Client: The target is ribonuclease P/MRP protein subunit POP5 from Taphrinales.

Target sequence: MVRLKNRYILFEVLHPSTEVLSISQRQLVDMLRDEVALNFGKHGSGLLASSLHLKYYSSMTGRGILQADRAHYRLAWAALTYLKLPGQHRVSNEAIGPVIKVLGISGTIRKAEERLISVDQHQLFIQG

Starting binder: HEEESEELIEEQVKSVSEIIRNDLKLFENMPGKKLPHNFELDVLDKNGEKKTVNVEIKVSSEKEVDKEIEKLRAKLLEAAQ

Predicted starting complex, target first:
């Protein structure tokens, strides 16, 4: 069996003005699927959607690791960037809702996990 | 060949444990809140074929982490058969 090269996108869902609200893994996957369909249309959107795997997600931190094949990872990156997260804002006069920030891209899941841990440890240091 | 499967399982268990413990430290001032950590993990079965295991882990304390990690190890070992 031939082993395809993958890319691993570490990302974080940021909640800029809210109490602790979370987006579930199911909601996130559904929204990513919809975003791919909307923004990349008929041109291989089905193949891209089937190649995306959410390897890790925590609704507590909003951090996750998205696997995409090497040929399409820039499209996966774009889908994360354009993603509109519904129902997570509290209101007011600002056009603010949850946003996704890409923290890094790695060639292996291990490197993505190490980066995730490093981000957590850095945040702990600042808080302390 | 079984050694490779066991090494992959231990590597993943270690990574999962470290990720979850760090998250607990970040949220130690929010006790009682349990939100899931979702992992899609791969193991090699006895035929060398990849099996995908989806797990959801909820913990609110480090004591619970050890228990959940042992359950994860057992689930990965079962999938590798």
């Amino acid at each position: 069996m031939v082993r395809l090269k993958n890319r691993y996108i570490l990302f974080e869902v940021l909640h800029p003005s809210t109490e602790v609200l979370s987006i579930s893994q199911r909601q996130l996957v559904d929204m990513l699927r919809d975003e791919v369909a909307l923004n990349f249309g008929k041109h291989g959107s089905g193949l891209l959607a089937s190649s995306l795997h959410l390897k890790y997600y925590s609704s507590m931190t909003g951090r996750g690791i998205l696997q995409a094949d090497r040929a399409h990872y820039r499209l996966a990156w774009a889908a994360l960037t354009y993603l509109k997260l519904p129902g997570q804002h509290r209101v007011s006069n600002e056009a603010i809702g949850p946003v996704i920030k890409v923290l890094g891209i790695s060639g292996t899941i291990r490197k993505a996990e190490e980066r995730l841990i490093s981000v957590d440890q850095h945040q702990l240091f600042i808080q302390g | 060949h079984e050694e490779e499967s066991e090494e992959l399982i231990e590597e993943q268990v270690k990574s999962v444990s470290e990720i979850i413990r760090n998250d607990l430290k970040l949220f130690e001032n929010m006790p009682g809140k349990k939100l899931p950590h979702n992992f899609e993990l791969d193991v090699l079965d006895k035929n060398g074929e990849k099996k995908t295991v989806n797990v959801e882990i909820k913990v609110s304390s480090e004591k619970e982490v050890d228990k959940e990690i042992e359950k994860l190890r057992a689930k990965l070992l079962e999938a590798a058969q």

Consultant: Every structure and binding verdict here comes from computation, not from experiment.

Client: What does L35E do in the binder's first strand?

Consultant: It is predicted to diminish binding. L35 rests against target M60. Glutamate keeps that contact and adds a hydrogen bond to target S59, but binder N22 loses touch with target D120. A charge probably makes a poor neighbor for the greasy methionine.

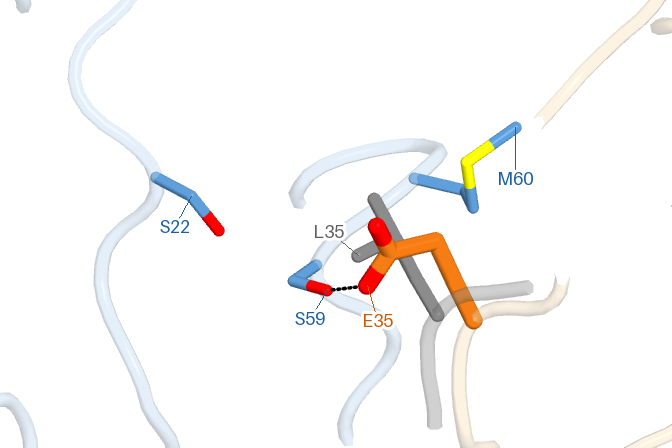
L35E near target S59 and M60, with the old side chain gray, the new one orange and target residues blue. The close-ups each come from a single predicted structure, whose polar contacts are dashed; the text counts only contacts that most of the models share.

Client: And N38F, along the same strand?

Consultant: This mutant is more likely to bind, by the model, and becomes the parent sequence. Both residues touch target Q25 and share a backbone hydrogen bond with target Y57. The partners are unchanged, so the ring may simply cover Q25 better or favor the strand shape.

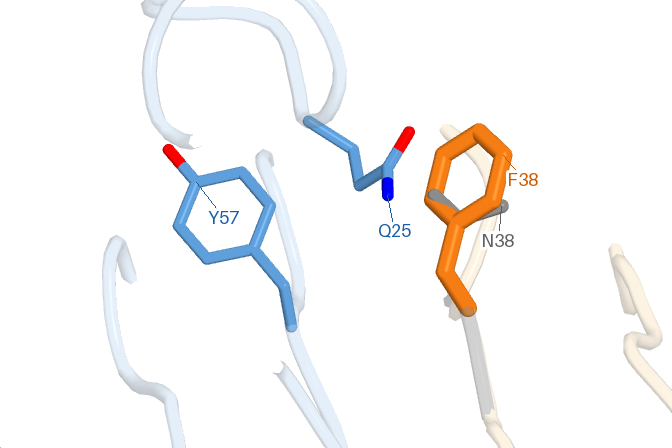
N38F with target Q25 and Y57.

Client: What about E18R in the first helix?

Consultant: The substitution is predicted to diminish binding. Arginine still lies against target I117 and adds a salt bridge to target E113. However, binder I19 loses I117, and binder H37 loses its hydrogen bond to target Y56. Those losses may outweigh the new charge pair.

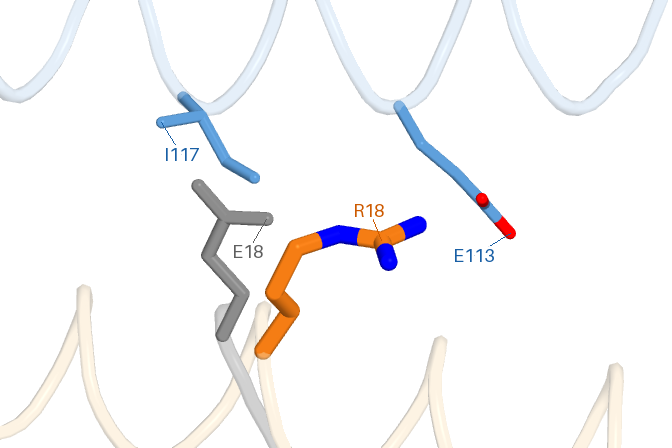
E18R with target E113 and I117.

Client: How do I19A, F27P and H37F fare together?

Consultant: Binding is far less likely, by the model, and no reliable complex emerges. In the parent sequence, I19 nestles among target Y56, E113, L116 and I117, F27 covers target M60 and T61, and H37 hydrogen-bonds to Y56. Alanine could leave a cavity, proline could distort the helix, and phenylalanine cannot make that bond. Their effects cannot be separated.

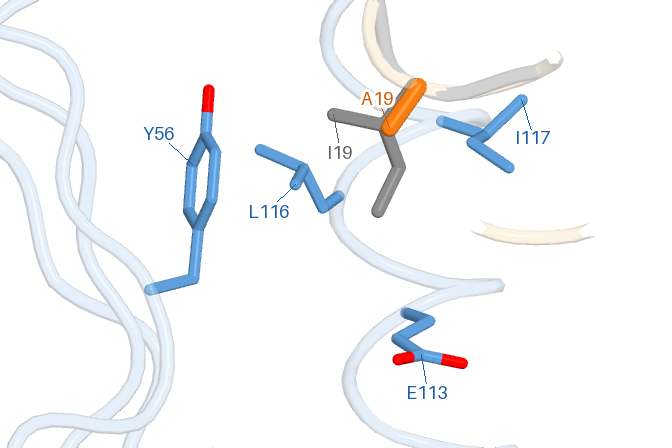
I19A, laid onto the earlier design's pose, with target Y56, E113, L116 and I117.

Client: And E18S, F38Q and D42A?

Consultant: They are predicted to diminish binding sharply, leaving the binder's placement uncertain. They alter the side chains that meet target I117 and Q25, and remove D42's salt bridge to target K55. Any of these could contribute.

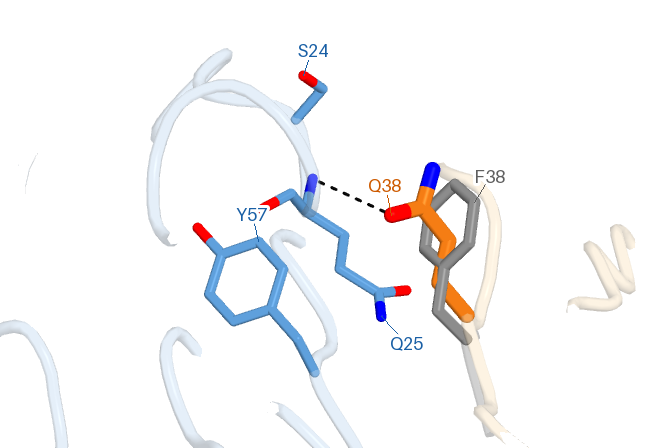
F38Q with target S24, Q25 and Y57.

Client: Does E40D in the strand matter?

Consultant: Predicted binding is essentially unchanged. The shorter acid no longer reaches target H53, but keeps the salt bridge and backbone hydrogen bonds with target K55. The H53 contact looks dispensable, and the parent sequence stays.

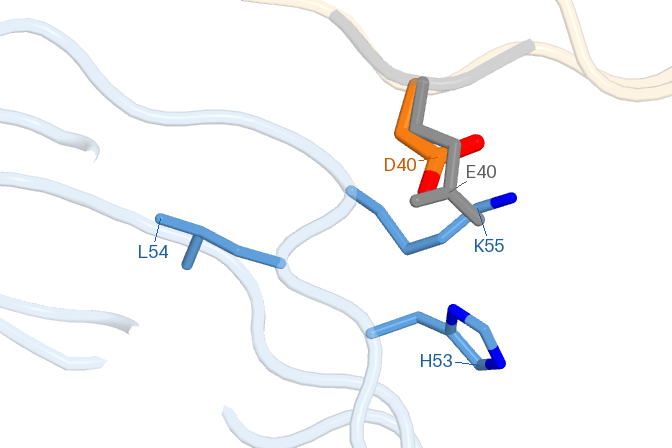
E40D with target H53, L54 and K55.

Client: What happens with L26F in the helix?

Consultant: The model finds binding about as likely as before. Leucine touches target D120, Q123 and L124, whereas phenylalanine keeps only Q123. Binder K25 loses L124, but binder N22 now hydrogen-bonds to D120 and binder K33 reaches target M60, perhaps compensating.

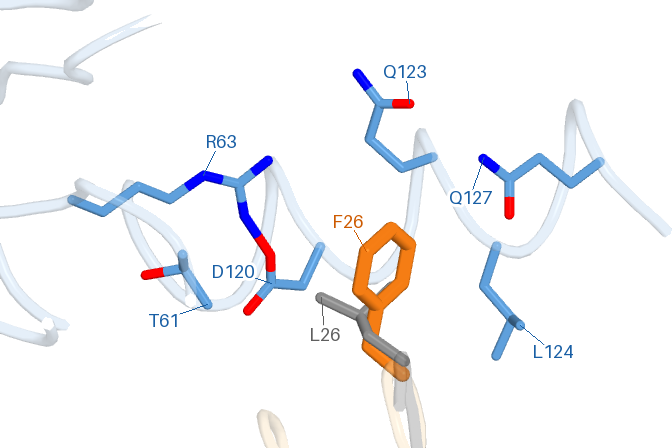
L26F with target D120, Q123 and L124.

Client: How about E11D, D23S and F39M?

Consultant: Together they leave predicted binding level, so none is kept. In the helix, D11 preserves the salt bridge to target R110, and S23, like the aspartate, only grazes target M60 and T61. In the strand, methionine takes over the ring's contact with target Y56.

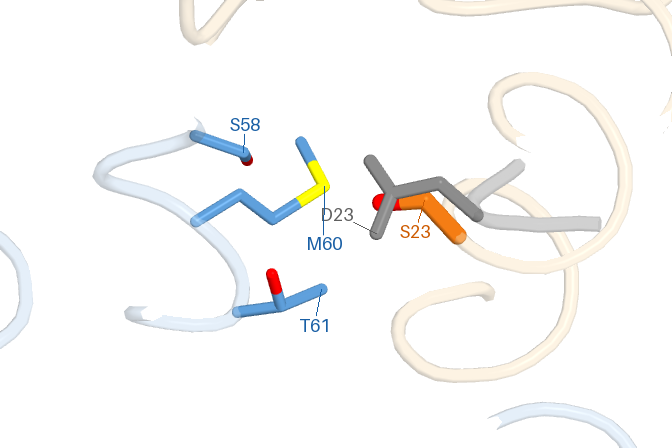
D23S with target S58, M60 and T61.

Client: And N22L, L35I and L44I?

Consultant: This combination is predicted to boost binding and becomes the parent sequence. N22 touched only target D120, while leucine spans target I117, D120 and Q121. I35 stays on target M60 but leaves target S59, and position 44 has no stable partner either way. Binder D23 also gains a hydrogen bond to target Y56, though near the like-charged D120. Leucine's broader nonpolar coverage is a plausible cause, but no mutant isolates it.

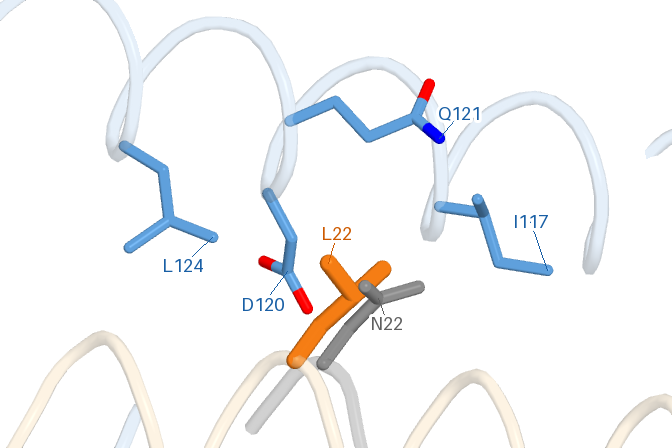
N22L with target I117, D120 and Q121.

Client: What do D23E, H37E and F38H do?

Consultant: They make little difference to predicted binding. E23 and E37 both keep hydrogen bonds to target Y56, and E23 reaches target T61 but remains a negative charge near target D120. H38 retains the contacts with target Q25 and Y57, so another ring seems acceptable in this combination.

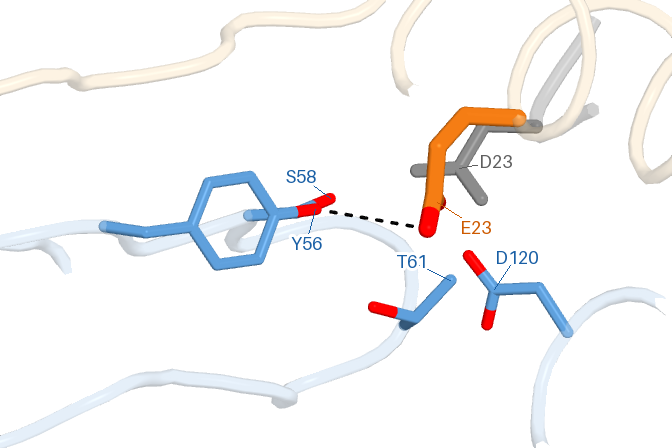
D23E with target Y56, T61 and D120.

Client: And E11D alone?

Consultant: By the model, binding holds steady. Glutamate forms a salt bridge with target R110, which the shorter aspartate here scarcely reaches. That bridge apparently contributes little.

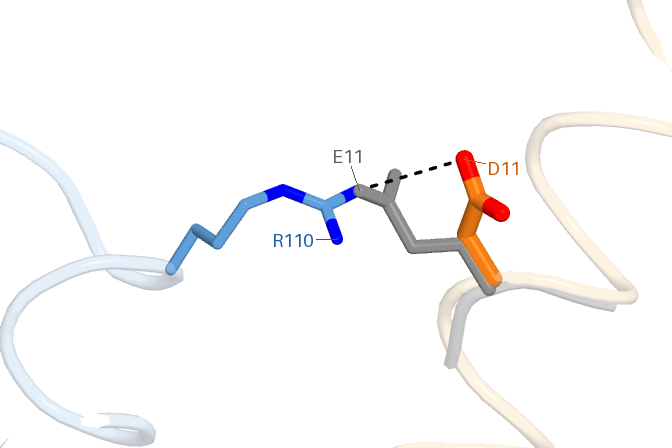
E11D with target R110.

Client: What about D23N?

Consultant: It is predicted to boost binding, giving a new parent sequence. Aspartate hydrogen-bonded to target Y56 but sat near the negative target D120. Neutral asparagine hydrogen-bonds to D120 instead. Binder L26 also gains a backbone hydrogen bond to target Q127, and binder P36 meets target M60. Relief of repulsion may help, although serine brought no gain in the earlier triple mutant, where position 23 hardly touched the target.

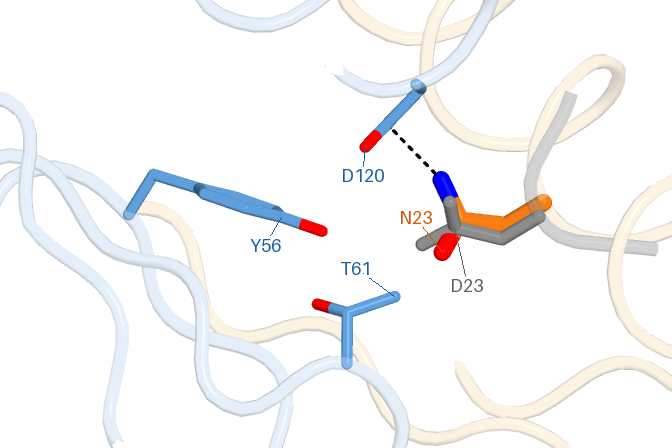
D23N with target Y56, T61 and D120.

Client: How does E40R fare?

Consultant: The mutant is about equally likely to bind, by the model. Arginine replaces the salt bridge to target K55 with a like-charge pairing, yet keeps the backbone bonds, hydrogen-bonds to target H53 and adds contact with target L54. Strand pairing seems to matter more here than charge.

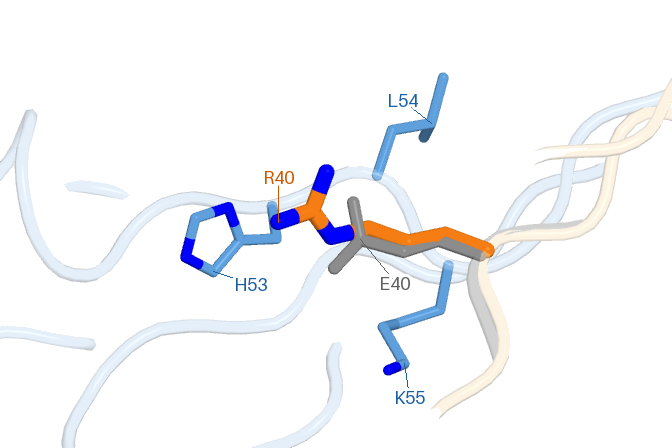
E40R with target H53, L54 and K55.

Client: And N23P?

Consultant: Predicted binding barely moves, so asparagine stays. Proline gives up the hydrogen bond to target D120 and leans on target T61, while binder L26 loses its bond to target Q127. Asparagine's earlier advantage may therefore owe more to losing the charge than to either bond.

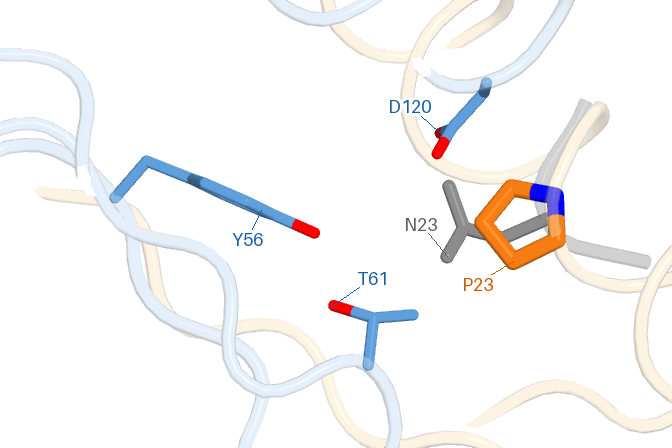
N23P with target Y56, T61 and D120.

Client: What comes of I19V, L22R and I35K?

Consultant: This mutant is far less likely to bind, by the model. Valine keeps target Y56 but loses target L116 and I117. Arginine holds only I117, releasing target D120 and Q121, and lysine puts a charge beside target M60. Binder N23, K25 and L26 also shed contacts. The helix appears to lose its snug fit, though no single substitution can be blamed.

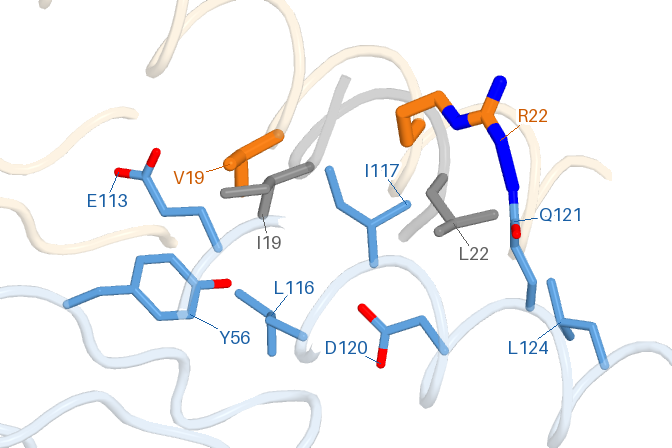
I19V and L22R with target Y56, L116, I117, D120 and Q121.

Client: And L26Y, F27L and P36Q?

Consultant: The prediction is about even with the parent sequence. Tyrosine keeps target D120, Q123 and L124, loses the bond to target Q127, touches target T61, and hydrogen-bonds to target R63 and D120. Meanwhile, L27 only brushes target M60, and Q36 leaves it while keeping the backbone bond to target S58. Gains and losses may cancel.

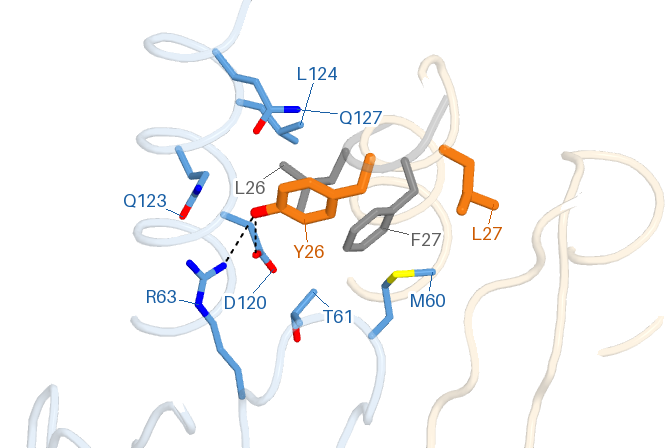
L26Y and F27L with target M60, T61, R63 and D120.

Client: What does E18Q change?

Consultant: Very little in predicted binding. Glutamine lies against target I117 just as glutamate does, suggesting that the negative charge is unnecessary.

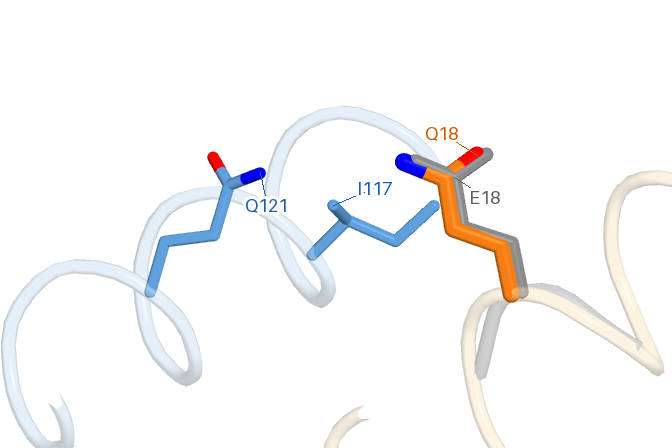
E18Q with target I117 and Q121.

Client: How about L26F, F38L and E40S?

Consultant: They are predicted to diminish binding greatly. F26 keeps leucine's side-chain partners but loses the bond to target Q127. L38 still meets target Q25 and Y57. S40 keeps its backbone bonds to target K55 but loses the salt bridge and target H53. L26F alone was neutral in an earlier parent sequence, so suspicion falls on the strand substitutions, but the contacts do not fully explain the drop.

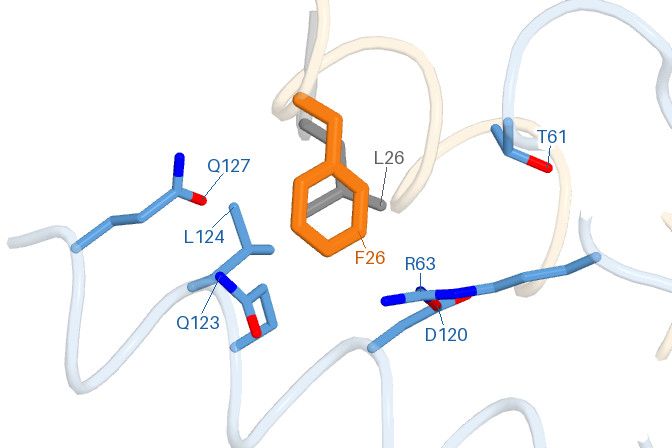
L26F with target D120, Q123, L124 and Q127.

Client: Which design is best overall?

Consultant: The one carrying N22L, D23N, L35I, N38F and L44I. By the model, it is far more likely to bind than the starting binder, and its interface is confidently predicted.

Final binder: HEEESEELIEEQVKSVSEIIRLNLKLFENMPGKKIPHFFELDVIDKNGEKKTVNVEIKVSSEKEVDKEIEKLRAKLLEAAQ

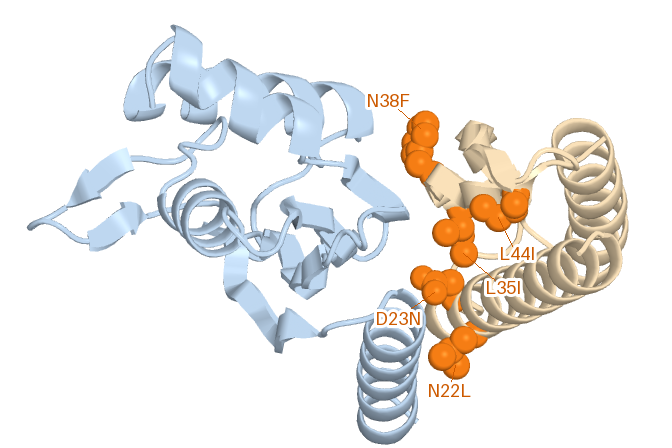
The final complex, with the target pale blue, the binder pale orange and the side chains that differ from the start as orange spheres.

Client: So what does this target want from a binder?

Consultant: The predictions favor a helix and a strand working together. On the binder's helix, they favor sizeable nonpolar residues: I19 against target Y56, L116 and I117, L22 across target I117 to Q121, and leucine or an aromatic at 26 near target Q123 and L124. Position 23 does best uncharged beside target D120.

On the binder's strand, they favor backbone pairing from positions 38 and 40 to target Y57 and K55, a ring at 38 over target Q25, and a nonpolar residue at 35, which joins binder F27 around target M60. Position 40 accepts either charge, and the salt bridge from 11 seems optional.

They disfavor glutamate at 35 and arginine at 18, despite the new polar bonds. Shrinking I19, putting a charge at 22 or 35, and removing the ring at 38 also look risky, though the large predicted losses all come from combined substitutions.